# Fitting a nanobody to a patch of charged loops

How can a binder cover a surface where acidic and basic side chains sit among prolines and leucines? Nonpolar groups favor burial, while charges give up water reluctantly. This mostly loop-built site, on a glyoxalase-like domain-containing protein from a Gemmatimonadota bacterium, poses that problem to a nanobody. All structures and binding outcomes here are computed, not measured.

Target: MDHLVFAAPDLDEGVRHIETHLGIATSPGGRHAGYGTKNRLVGLGPKSYMEVVGVDLDQPEPSRARWFGLDTLNAPRLVTWCVAVSDLNDLIVRAKLVGLDLGESKKGSRRREGGALLEWQMTDPWAERAGGIIPFFIDWGDTDHPGISLPCFSSFRGIRAEHPDPDRVKQWCMALELDIEVSRGDHARLVATLQTPNGLVEIS

Starting nanobody: QLQLVESGGGLVQAGGSMRLSCAASRNVRIISAGWHRQAPGKQRELVAKIQPFVRLYADSVKGRFTISRDNTKNTVYLQMNSLKVEDTAVYYCAALIDGSDEWYWGQGTQVTVSS

Here is the predicted structure of the unmutated complex.
Amino acid sequence: MDHLVFAAPDLDEGVRHIETHLGIATSPGGRHAGYGTKNRLVGLGPKSYMEVVGVDLDQPEPSRARWFGLDTLNAPRLVTWCVAVSDLNDLIVRAKLVGLDLGESKKGSRRREGGALLEWQMTDPWAERAGGIIPFFIDWGDTDHPGISLPCFSSFRGIRAEHPDPDRVKQWCMALELDIEVSRGDHARLVATLQTPNGLVEIS
Amino acid sequence: QLQLVESGGGLVQAGGSMRLSCAASRNVRIISAGWHRQAPGKQRELVAKIQPFVRLYADSVKGRFTISRDNTKNTVYLQMNSLKVEDTAVYYCAALIDGSDEWYWGQGTQVTVSS
């Protein structure tokens, strides 16, 4: 697990919720130029974090709807997650063999507070992924992982999902070697368990 | 092709009020909308945004501006109170329509606040 995506259209609301629920302070993140989003970060280890992502009112409106459903989301929630891989093209091919179209790889970037640019390659974050239960995938290349510089007072313990068609989602998870339990539910839902200063906490 | 038409702009004295309207050219379901402005020599900025159960405002307008919508009229509004000279700009609406992932834009309406 590379990172969790907790989306909140009003970033300040999402940050207050996460800080209160976990008993931590979030760290500065950055701005996704051209995507109309910004974030704050929670360290979960040297190669793991959670982003709290929201609408950046200081950017022009992007040409398409913001990623993670930020233009339609009704309330803050855990919308998806991200897994690091060493070969994005191999992963995309393996997904297609089991009927999952992750789109073409894309370059991503974020400018940190203080001006440094982070760059990566990723699968298409707008691709349909069982309501976000299937993660998007990332290759950091030579970029230092954001988790290295984050204060770390919490750790990732596991992730589970609910879905109306859990057997199909399980097949995709197995083909992509994902460590996630999928059960039947009325809607696509992710639940991450974190060890925090407030004890074991679920995020959804 | 869908068009958005802004109206209600014009000249107003500082401290005054004005209401902008943005009407869709055909019957559509607007799921998210925003008002943007561009002052002379500045970049366009998002001023207010509305989506289901969420309203967002730039810090410069909080408490003075209110975004709203009337889905029965396919219209989005911006109520602007306590206007300042700094609010002088061309105001544009943008909308996201159900079934599309692209924003539609209006042509803009001039708002001029005189001292």
């Amino acid at each position: 697990m590379d990172h969790l995506v907790f989306a909140a259209p009003d970033l300040d609301e999402g940050v207050r919720h996460i800080e209160t629920h976990l008993g931590i302070a979030t760290s500065p993140g950055g701005r996704h130029a051209g995507y109309g989003t910004k974030n704050r970060l929670v360290g979960l280890g040297p190669k793991s974090y959670m982003e709290v992502v929201g609408v950046d009112l200081d950017q022009p409106e992007p040409s398409r709807a913001r990623w993670f459903g930020l233009d339609t989301l009704n309330a803050p929630r855990l919308v998806t997650w991200c897994v690091a891989v060493s070969d994005l093209n191999d992963l995309i091919v393996r997904a297609k063999l089991v009927g999952l179209d992750l789109g073409e790889s894309k370059k991503g970037s974020r400018r940190r507070e203080g001006g440094a640019l982070l760059e990566w390659q990723m699968t298409d974050p707008w691709a349909e992924r069982a309501g976000g239960i299937i993660p998007f995938f990332i290759d950091w290349g030579d970029t230092d992982h954001p988790g290295i510089s984050l204060p770390c007072f919490s750790s990732f313990r596991g992730i589970r999902a609910e879905h109306p068609d859990p057997d199909r989602v399980k097949q995709w998870c197995m083909a992509l070697e994902l460590d996630i339990e999928v059960s039947r539910g009325d809607h696509a839902r992710l639940v991450a368990t974190l060890q925090t200063p407030n004890g074991l906490v679920e995020i959804s | 092709q869908l068009q958005l038409v802004e109206s209600g702009g014009g000249l107003v004295q500082a401290g005054g009020s004005m209401r902008l309207s943005c009407a869709a050219s055909r019957n559509v379901r607007i799921i998210s909308a925003g008002w943007h402005r561009q002052a002379p020599g500045k970049q366009r900025e998002l001023v207010a945004k509305i989506q289901p159960f969420v309203r967002l405002y730039a810090d410069s307008v909080k408490g003075r501006f209110t975004i709203s919508r009337d889905n029965t009229k396919n219209t989005v509004y911006l109520q602007m109170n306590s206007l300042k000279v700094e609010d002088t700009a061309v105001y544009y609406c943008a909308a996201l329509i159900d079934g599309s992932d692209e924003w539609y834009w209006g042509q803009g309406t001039q708002v001029t606040v005189s001292s």

Numbering is sequential along each chain, not by an antibody scheme. Each mutant alters the best nanobody so far, the incumbent.

## Mutant 1

Problem: In CDR2, Pro52 grazes target Leu73 and Asn74, and Ala58 grazes target Leu57. Will changing Pro52 to Tyr and Ala58 to Val loosen binding?

Solution: No, predicted binding tightens, making this the incumbent. Tyr52 rests against both neighbors, although binder Phe53 leaves Asn74. Val58 remains marginal, so tyrosine may contribute more, but neither change is isolated.

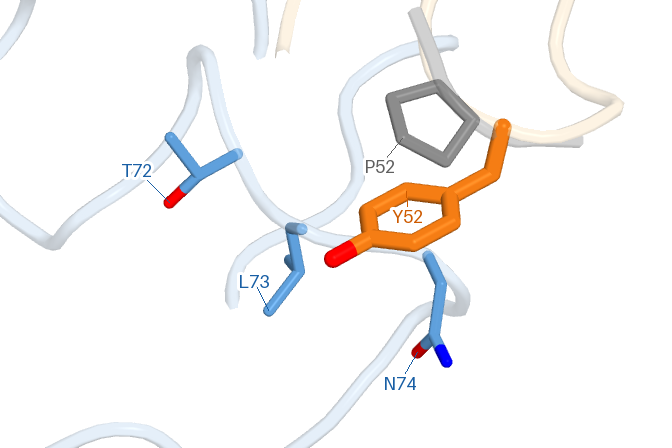
Pro52 to Tyr, with the old side chain gray, the new orange, and target Thr72, Leu73 and Asn74 blue. Throughout, dashed lines are the polar contacts of just the one model drawn; the text goes by what most predictions agree on, which may be fewer bonds.

## Mutant 2

Problem: Ile31 in CDR1 touches target Thr72, and Tyr52 covers target Leu73 and Asn74. Is Ile31 to Leu with Tyr52 to Pro better, worse or equivalent?

Solution: About equivalent in prediction, so the incumbent stays. Leu31 keeps Thr72, while Pro52 and binder Phe53 both meet Asn74, perhaps compensating for the tyrosine.

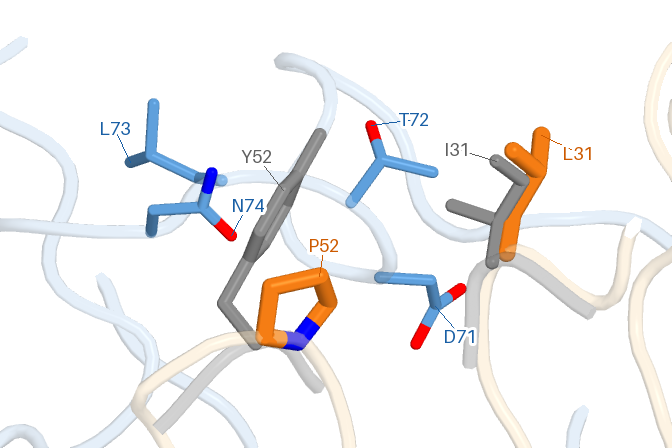
Tyr52 to Pro and Ile31 to Leu beside target Asp71 through Asn74.

## Mutant 3

Problem: Ser32 hydrogen-bonds to target Asp71's backbone, Lys49 pairs with its carboxylate, and Leu96 touches target Ala65. Would I regret ordering Ser32 to Thr, Lys49 to Glu and Leu96 to Thr?

Solution: Probably; predicted binding is far worse. No reliable complex emerges, but glutamate could turn attraction to Asp71 into repulsion.

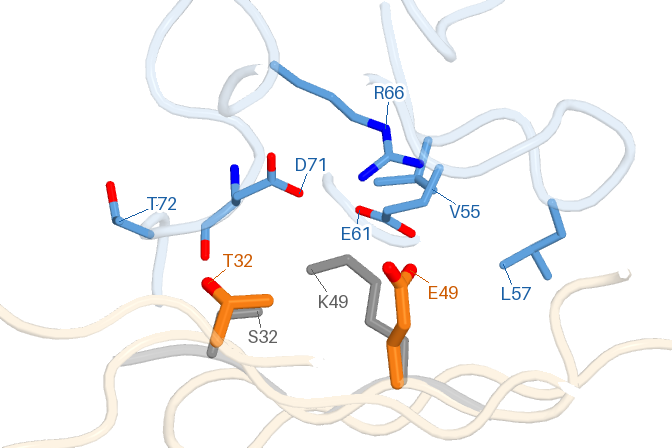
Lys49 to Glu and Ser32 to Thr, overlaid on the earlier pose near target Glu61, Arg66 and Asp71.

## Mutant 4

Problem: Gln51 touches target Pro9 and Asp71 and hydrogen-bonds to the Leu70 and Leu73 backbones. Val58 skims target Leu57, and Asp101 in CDR3 pairs with target Arg64. Will Gln51 to Ile, Val58 to Ile and Asp101 to Gly weaken binding?

Solution: No, modelled binding strengthens, giving a new incumbent. Ile51 meets target Pro9, Asp71 and Thr72, Ile58 settles against Leu57, and Gly101 retains a backbone hydrogen bond to target Ala65. Binder Lys49 gains a salt bridge to target Glu61. Together, the gains apparently outweigh the lost polar contacts.

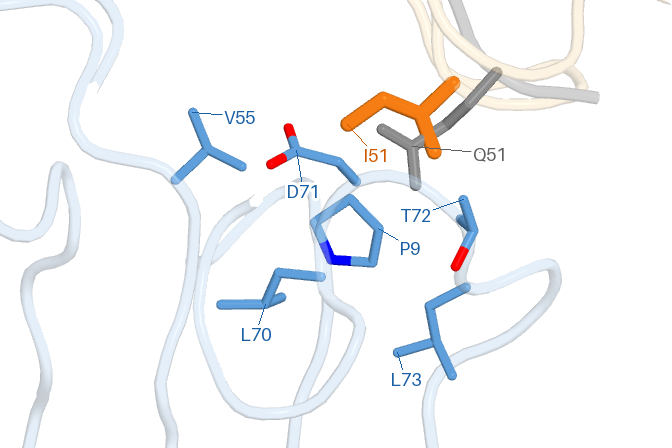
Gln51 to Ile among target Pro9, Asp71 and Thr72.

## Mutant 5

Problem: Ser32 and Gly101 bond to the backbones of target Asp71 and Ala65, respectively, and Tyr52 spans target Thr72 through Asn74. How do Ser32 to Asn, Tyr52 to Ala and Gly101 to Pro fare?

Solution: Far worse, by computation. Asn32 adds a hydrogen bond to Asp71, but binder Lys49 loses its bridge there, and Ala52 keeps only Asn74. Proline lacks a backbone NH, which may explain why the Ala65 bond disappears.

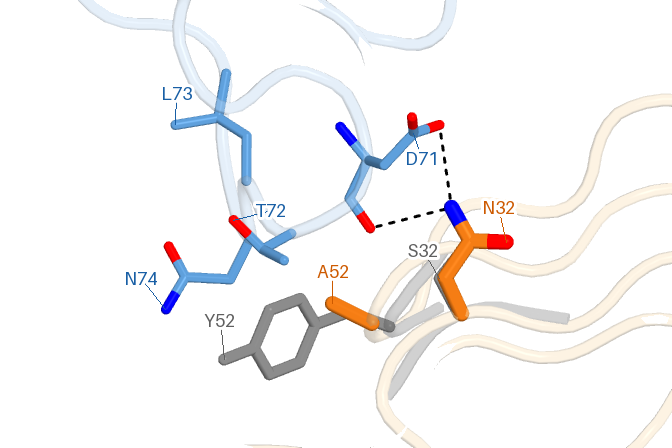
Tyr52 to Ala and Ser32 to Asn near target Asp71 through Asn74.

## Mutant 6

Problem: Ile51 contacts target Pro9, Asp71 and Thr72, while Gly101 bonds to target Ala65. Would I regret Ile51 to Met with Gly101 to Asp?

Solution: Probably; expected binding falls sharply. Met51 trades Thr72 for target Val55, Asp101 regains target Arg64, and binder Lys49 leaves target Leu57. These contacts do not explain so large a drop.

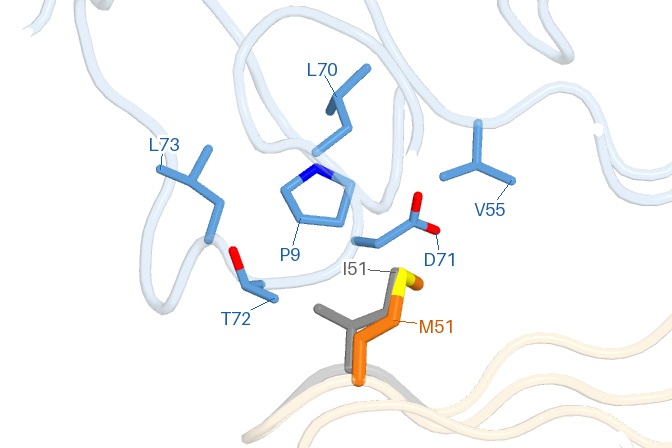
Ile51 to Met among target Pro9, Val55 and Asp71.

## Mutant 7

Problem: Ile51 and Gly101 start with those same contacts, and Tyr52 lies along target Thr72 through Asn74. Is the target held less tightly after Ile51 to Met, Tyr52 to Pro and Gly101 to Asp?

Solution: No, more tightly in the model, and this becomes the incumbent. Pro52 touches Thr72 and Leu73, while binder Phe53 gains target Pro9, Leu73 and Asn74. Only proline separates this from mutant 6, and it plausibly shapes CDR2 to seat Phe53. Mutant 2 suggests that the benefit depends on context.

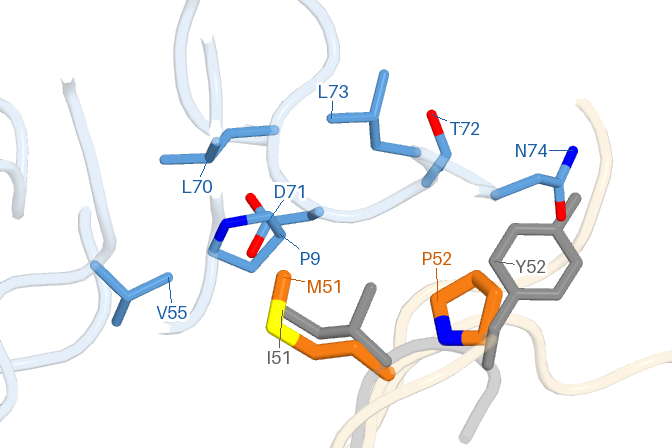
Ile51 to Met and Tyr52 to Pro near target Pro9, Val55 and Leu73.

## Mutant 8

Problem: Phe53 covers target Pro9 and Leu73 through Pro76, and Asp101 pairs with target Arg64. Is Phe53 to Thr with Asp101 to Lys better, worse or equivalent?

Solution: Roughly equivalent in prediction; the incumbent stands. Thr53 keeps only Asn74, and Lys101 retains its backbone bond but brings positive charge near Arg64. The contacts leave this tolerance unexplained.

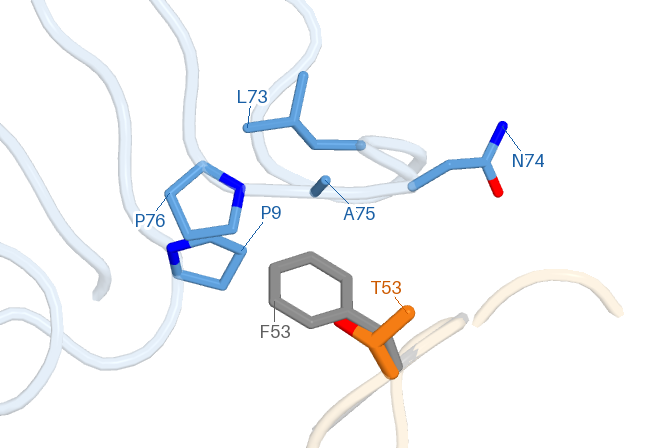
Phe53 to Thr beside target Pro9 and Leu73 through Pro76.

## Mutant 9

Problem: Phe53 occupies that same patch, and Leu96 in CDR3 touches target Ala65. Would I regret Phe53 to Tyr with Leu96 to Asn?

Solution: Probably; computed binding worsens. Tyr53 preserves the ring's contacts, whereas Asn96 leaves Ala65 and merely brushes target Thr72. Losing nonpolar leucine seems the likelier cause.

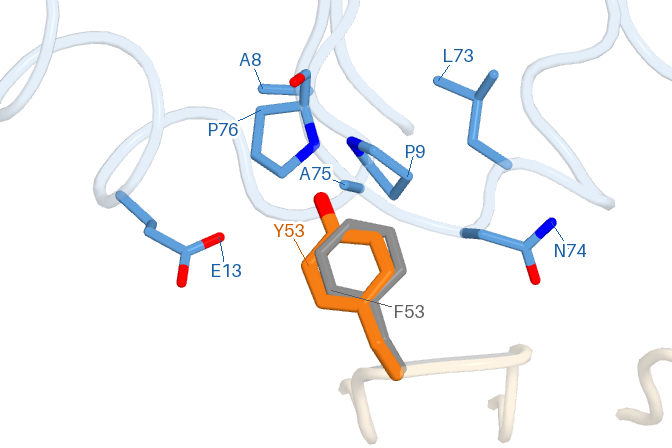
Phe53 to Tyr near target Pro9, Leu73 and Pro76.

## Mutant 10

Problem: Pro52 touches target Thr72 and Leu73, Ile58 target Leu57, and Leu96 target Ala65. Will Pro52 to His, Ile58 to Phe and Leu96 to Tyr loosen binding?

Solution: Yes, greatly, the model predicts. No trustworthy pose results; three bulkier side chains may crowd the interface.

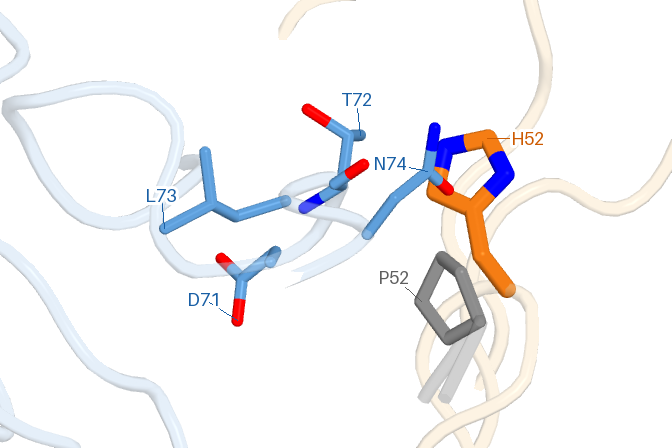
Pro52 to His beside target Asp71 through Asn74.

## Mutant 11

Problem: Lys49 bridges target Glu61 and Asp71 near Arg66, while Val54 skims target Pro9. How does Lys49 to Arg with Val54 to Trp compare?

Solution: Predicted binding is far worse, and placement is uncertain. Charge is conserved, so size or shape at either position may be responsible.

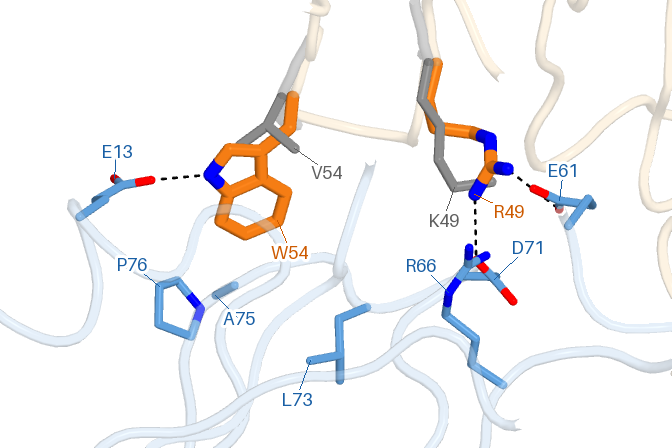
Val54 to Trp and Lys49 to Arg with target Glu61, Asp71 and Leu73.

## Mutant 12

Problem: Ile31 touches target Thr72, Phe53 the target's Pro9 patch, and CDR3's Trp103 target Glu61, Arg64 and Asp71. Would I regret Ile31 to His, Phe53 to Gln and Trp103 to Glu?

Solution: Probably; expected binding is much weaker, with no dependable structure. Replacing tryptophan with an acid beside two target acids is one plausible cause.

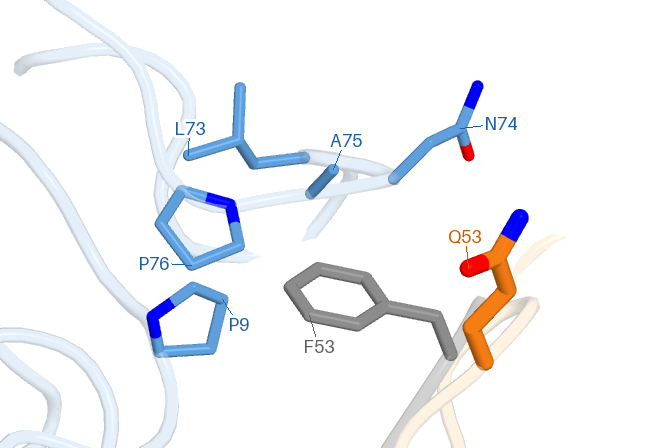
Phe53 to Gln near target Pro9 and Leu73 through Pro76.

## Mutant 13

Problem: Leu56 in CDR2 lies against target Asp10, Val55 and Leu57, and Asp101 pairs with target Arg64. Will Leu56 to Trp and Asp101 to Met weaken binding?

Solution: Yes, severely in prediction. Trp56 keeps only Leu57, Met101 exchanges the salt bridge for contact with target Trp126, and binder Phe53 loses much of its patch. The large indole may displace CDR2.

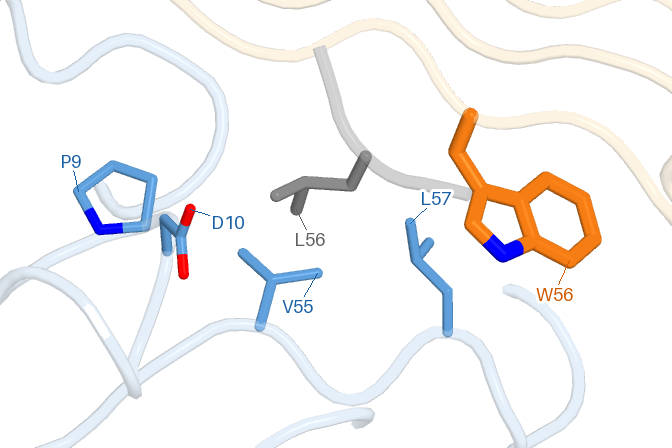
Leu56 to Trp among target Pro9, Asp10, Val55 and Leu57.

## Mutant 14

Problem: Pro52 meets target Thr72 and Leu73, while Asp101 and Trp103 both contact target Arg64. Is the combination Pro52 to Gly, Asp101 to Arg and Trp103 to Arg better, worse or equivalent?

Solution: Far worse, as modelled. Arg103 bridges target Glu61 and Asp71, but the new arginines approach target Arg64 and Arg66, and binder Phe53 loses contacts. Repulsion and a looser CDR2 could both contribute.

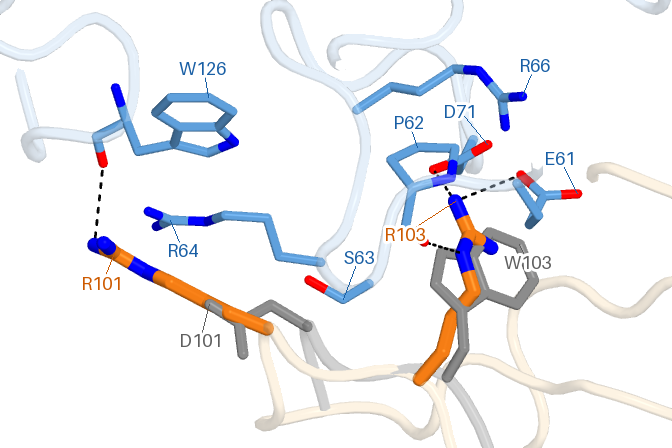
Trp103 to Arg and Asp101 to Arg near target Glu61, Arg64, Arg66 and Asp71.

## Mutant 15

Problem: Lys49 pairs with target Glu61 and Asp71, Phe53 covers the target's Pro9 patch, and Asp101 pairs with target Arg64. Would I regret Lys49 to Arg, Phe53 to Trp and Asp101 to Tyr?

Solution: Probably; predicted binding drops steeply, without a credible pose. Arg49, shared with mutant 11, is suspect but never tested alone.

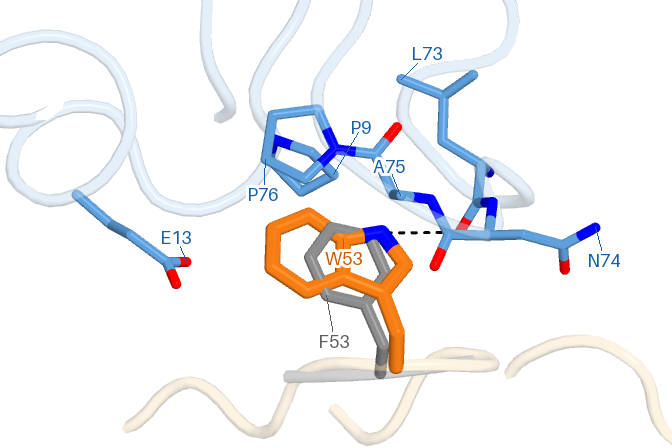
Phe53 to Trp beside target Pro9, Glu13 and Leu73.

## Mutant 16

Problem: Pro52 touches target Thr72 and Leu73, Leu96 target Ala65, and Trp103 target Glu61, Arg64 and Asp71. Will Pro52 to Ser, Leu96 to Met and Trp103 to Lys loosen binding?

Solution: Yes, computed binding is far weaker. Met96 keeps Ala65 and Lys103 pairs with Glu61, but Ser52 makes little contact and binder Asp101 loses Arg64 and Ala65. Tryptophan may help position CDR3.

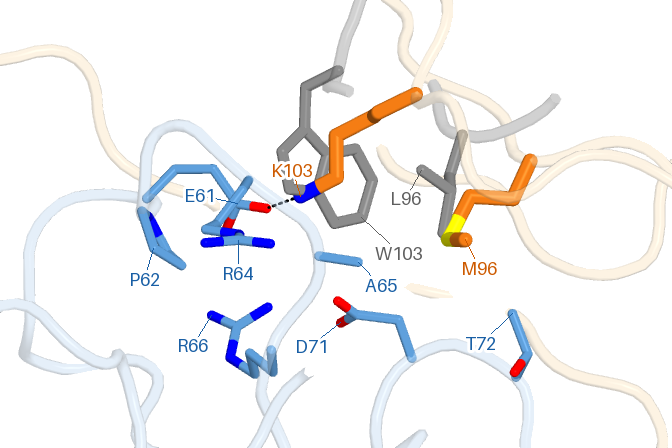
Trp103 to Lys and Leu96 to Met near target Glu61, Arg64 and Ala65.

## Mutant 17

Problem: Pro52 rests on target Thr72 and Leu73, and Trp103 supplements its packing with a hydrogen bond to target Pro62's backbone. How does Pro52 to Gly with Trp103 to Phe compare?

Solution: It is a far worse predicted binder. Phe103 packs broadly but lacks the Pro62 bond. Binder Phe53 loses target Pro9, Leu73 and Ala75, as in mutant 14, suggesting that glycine slackens CDR2.

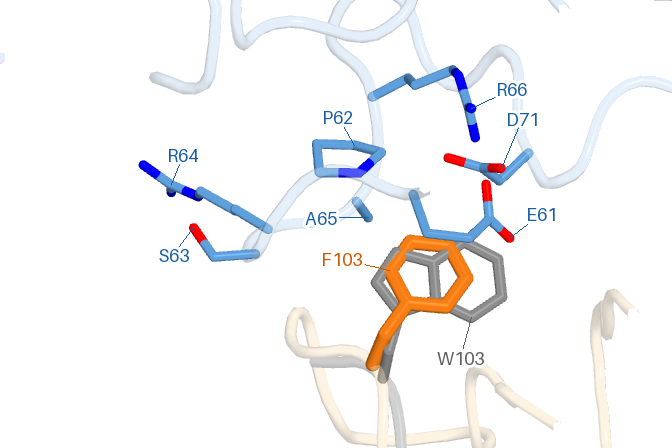
Trp103 to Phe among target Glu61, Pro62, Arg64 and Asp71.

## What does this target want?

Mutant 7 is the best overall, with far better predicted binding than the start. Its net changes are Gln51 to Met and Ala58 to Ile.

Final nanobody: QLQLVESGGGLVQAGGSMRLSCAASRNVRIISAGWHRQAPGKQRELVAKIMPFVRLYIDSVKGRFTISRDNTKNTVYLQMNSLKVEDTAVYYCAALIDGSDEWYWGQGTQVTVSS

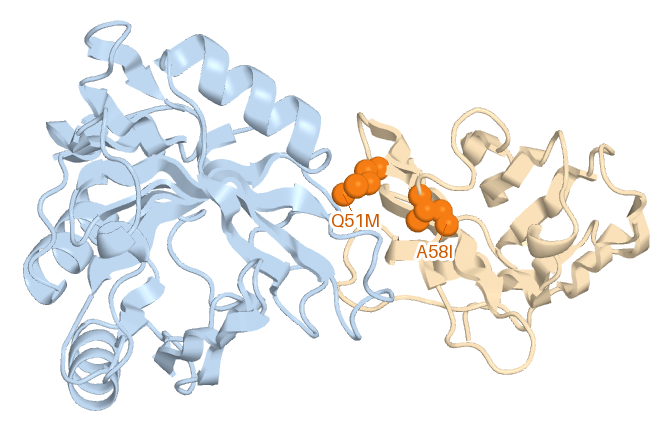
The final complex, with the target pale blue, the binder pale orange and side chains differing from the start as orange spheres.

The predictions favor a nonpolar CDR2 face. Binder Met51, Leu56 and Ile58 together cover target Pro9, Val55 and Leu57, and Met51 fares much better beside Pro52 than Tyr52. On the charged side, they favor binder Lys49 between target Glu61 and Asp71, Trp103 supplying a broad ring and a hydrogen bond, and Leu96 against target Ala65.

Binder positions 53 and 101 allow some variety, and the backbone bond at 101 appears more important than its charge. The changes to avoid, judged only in combinations, are replacing Lys49 or Trp103, glycine at 52, proline at 101, polar residues at 96, and tryptophan at 54 or 56.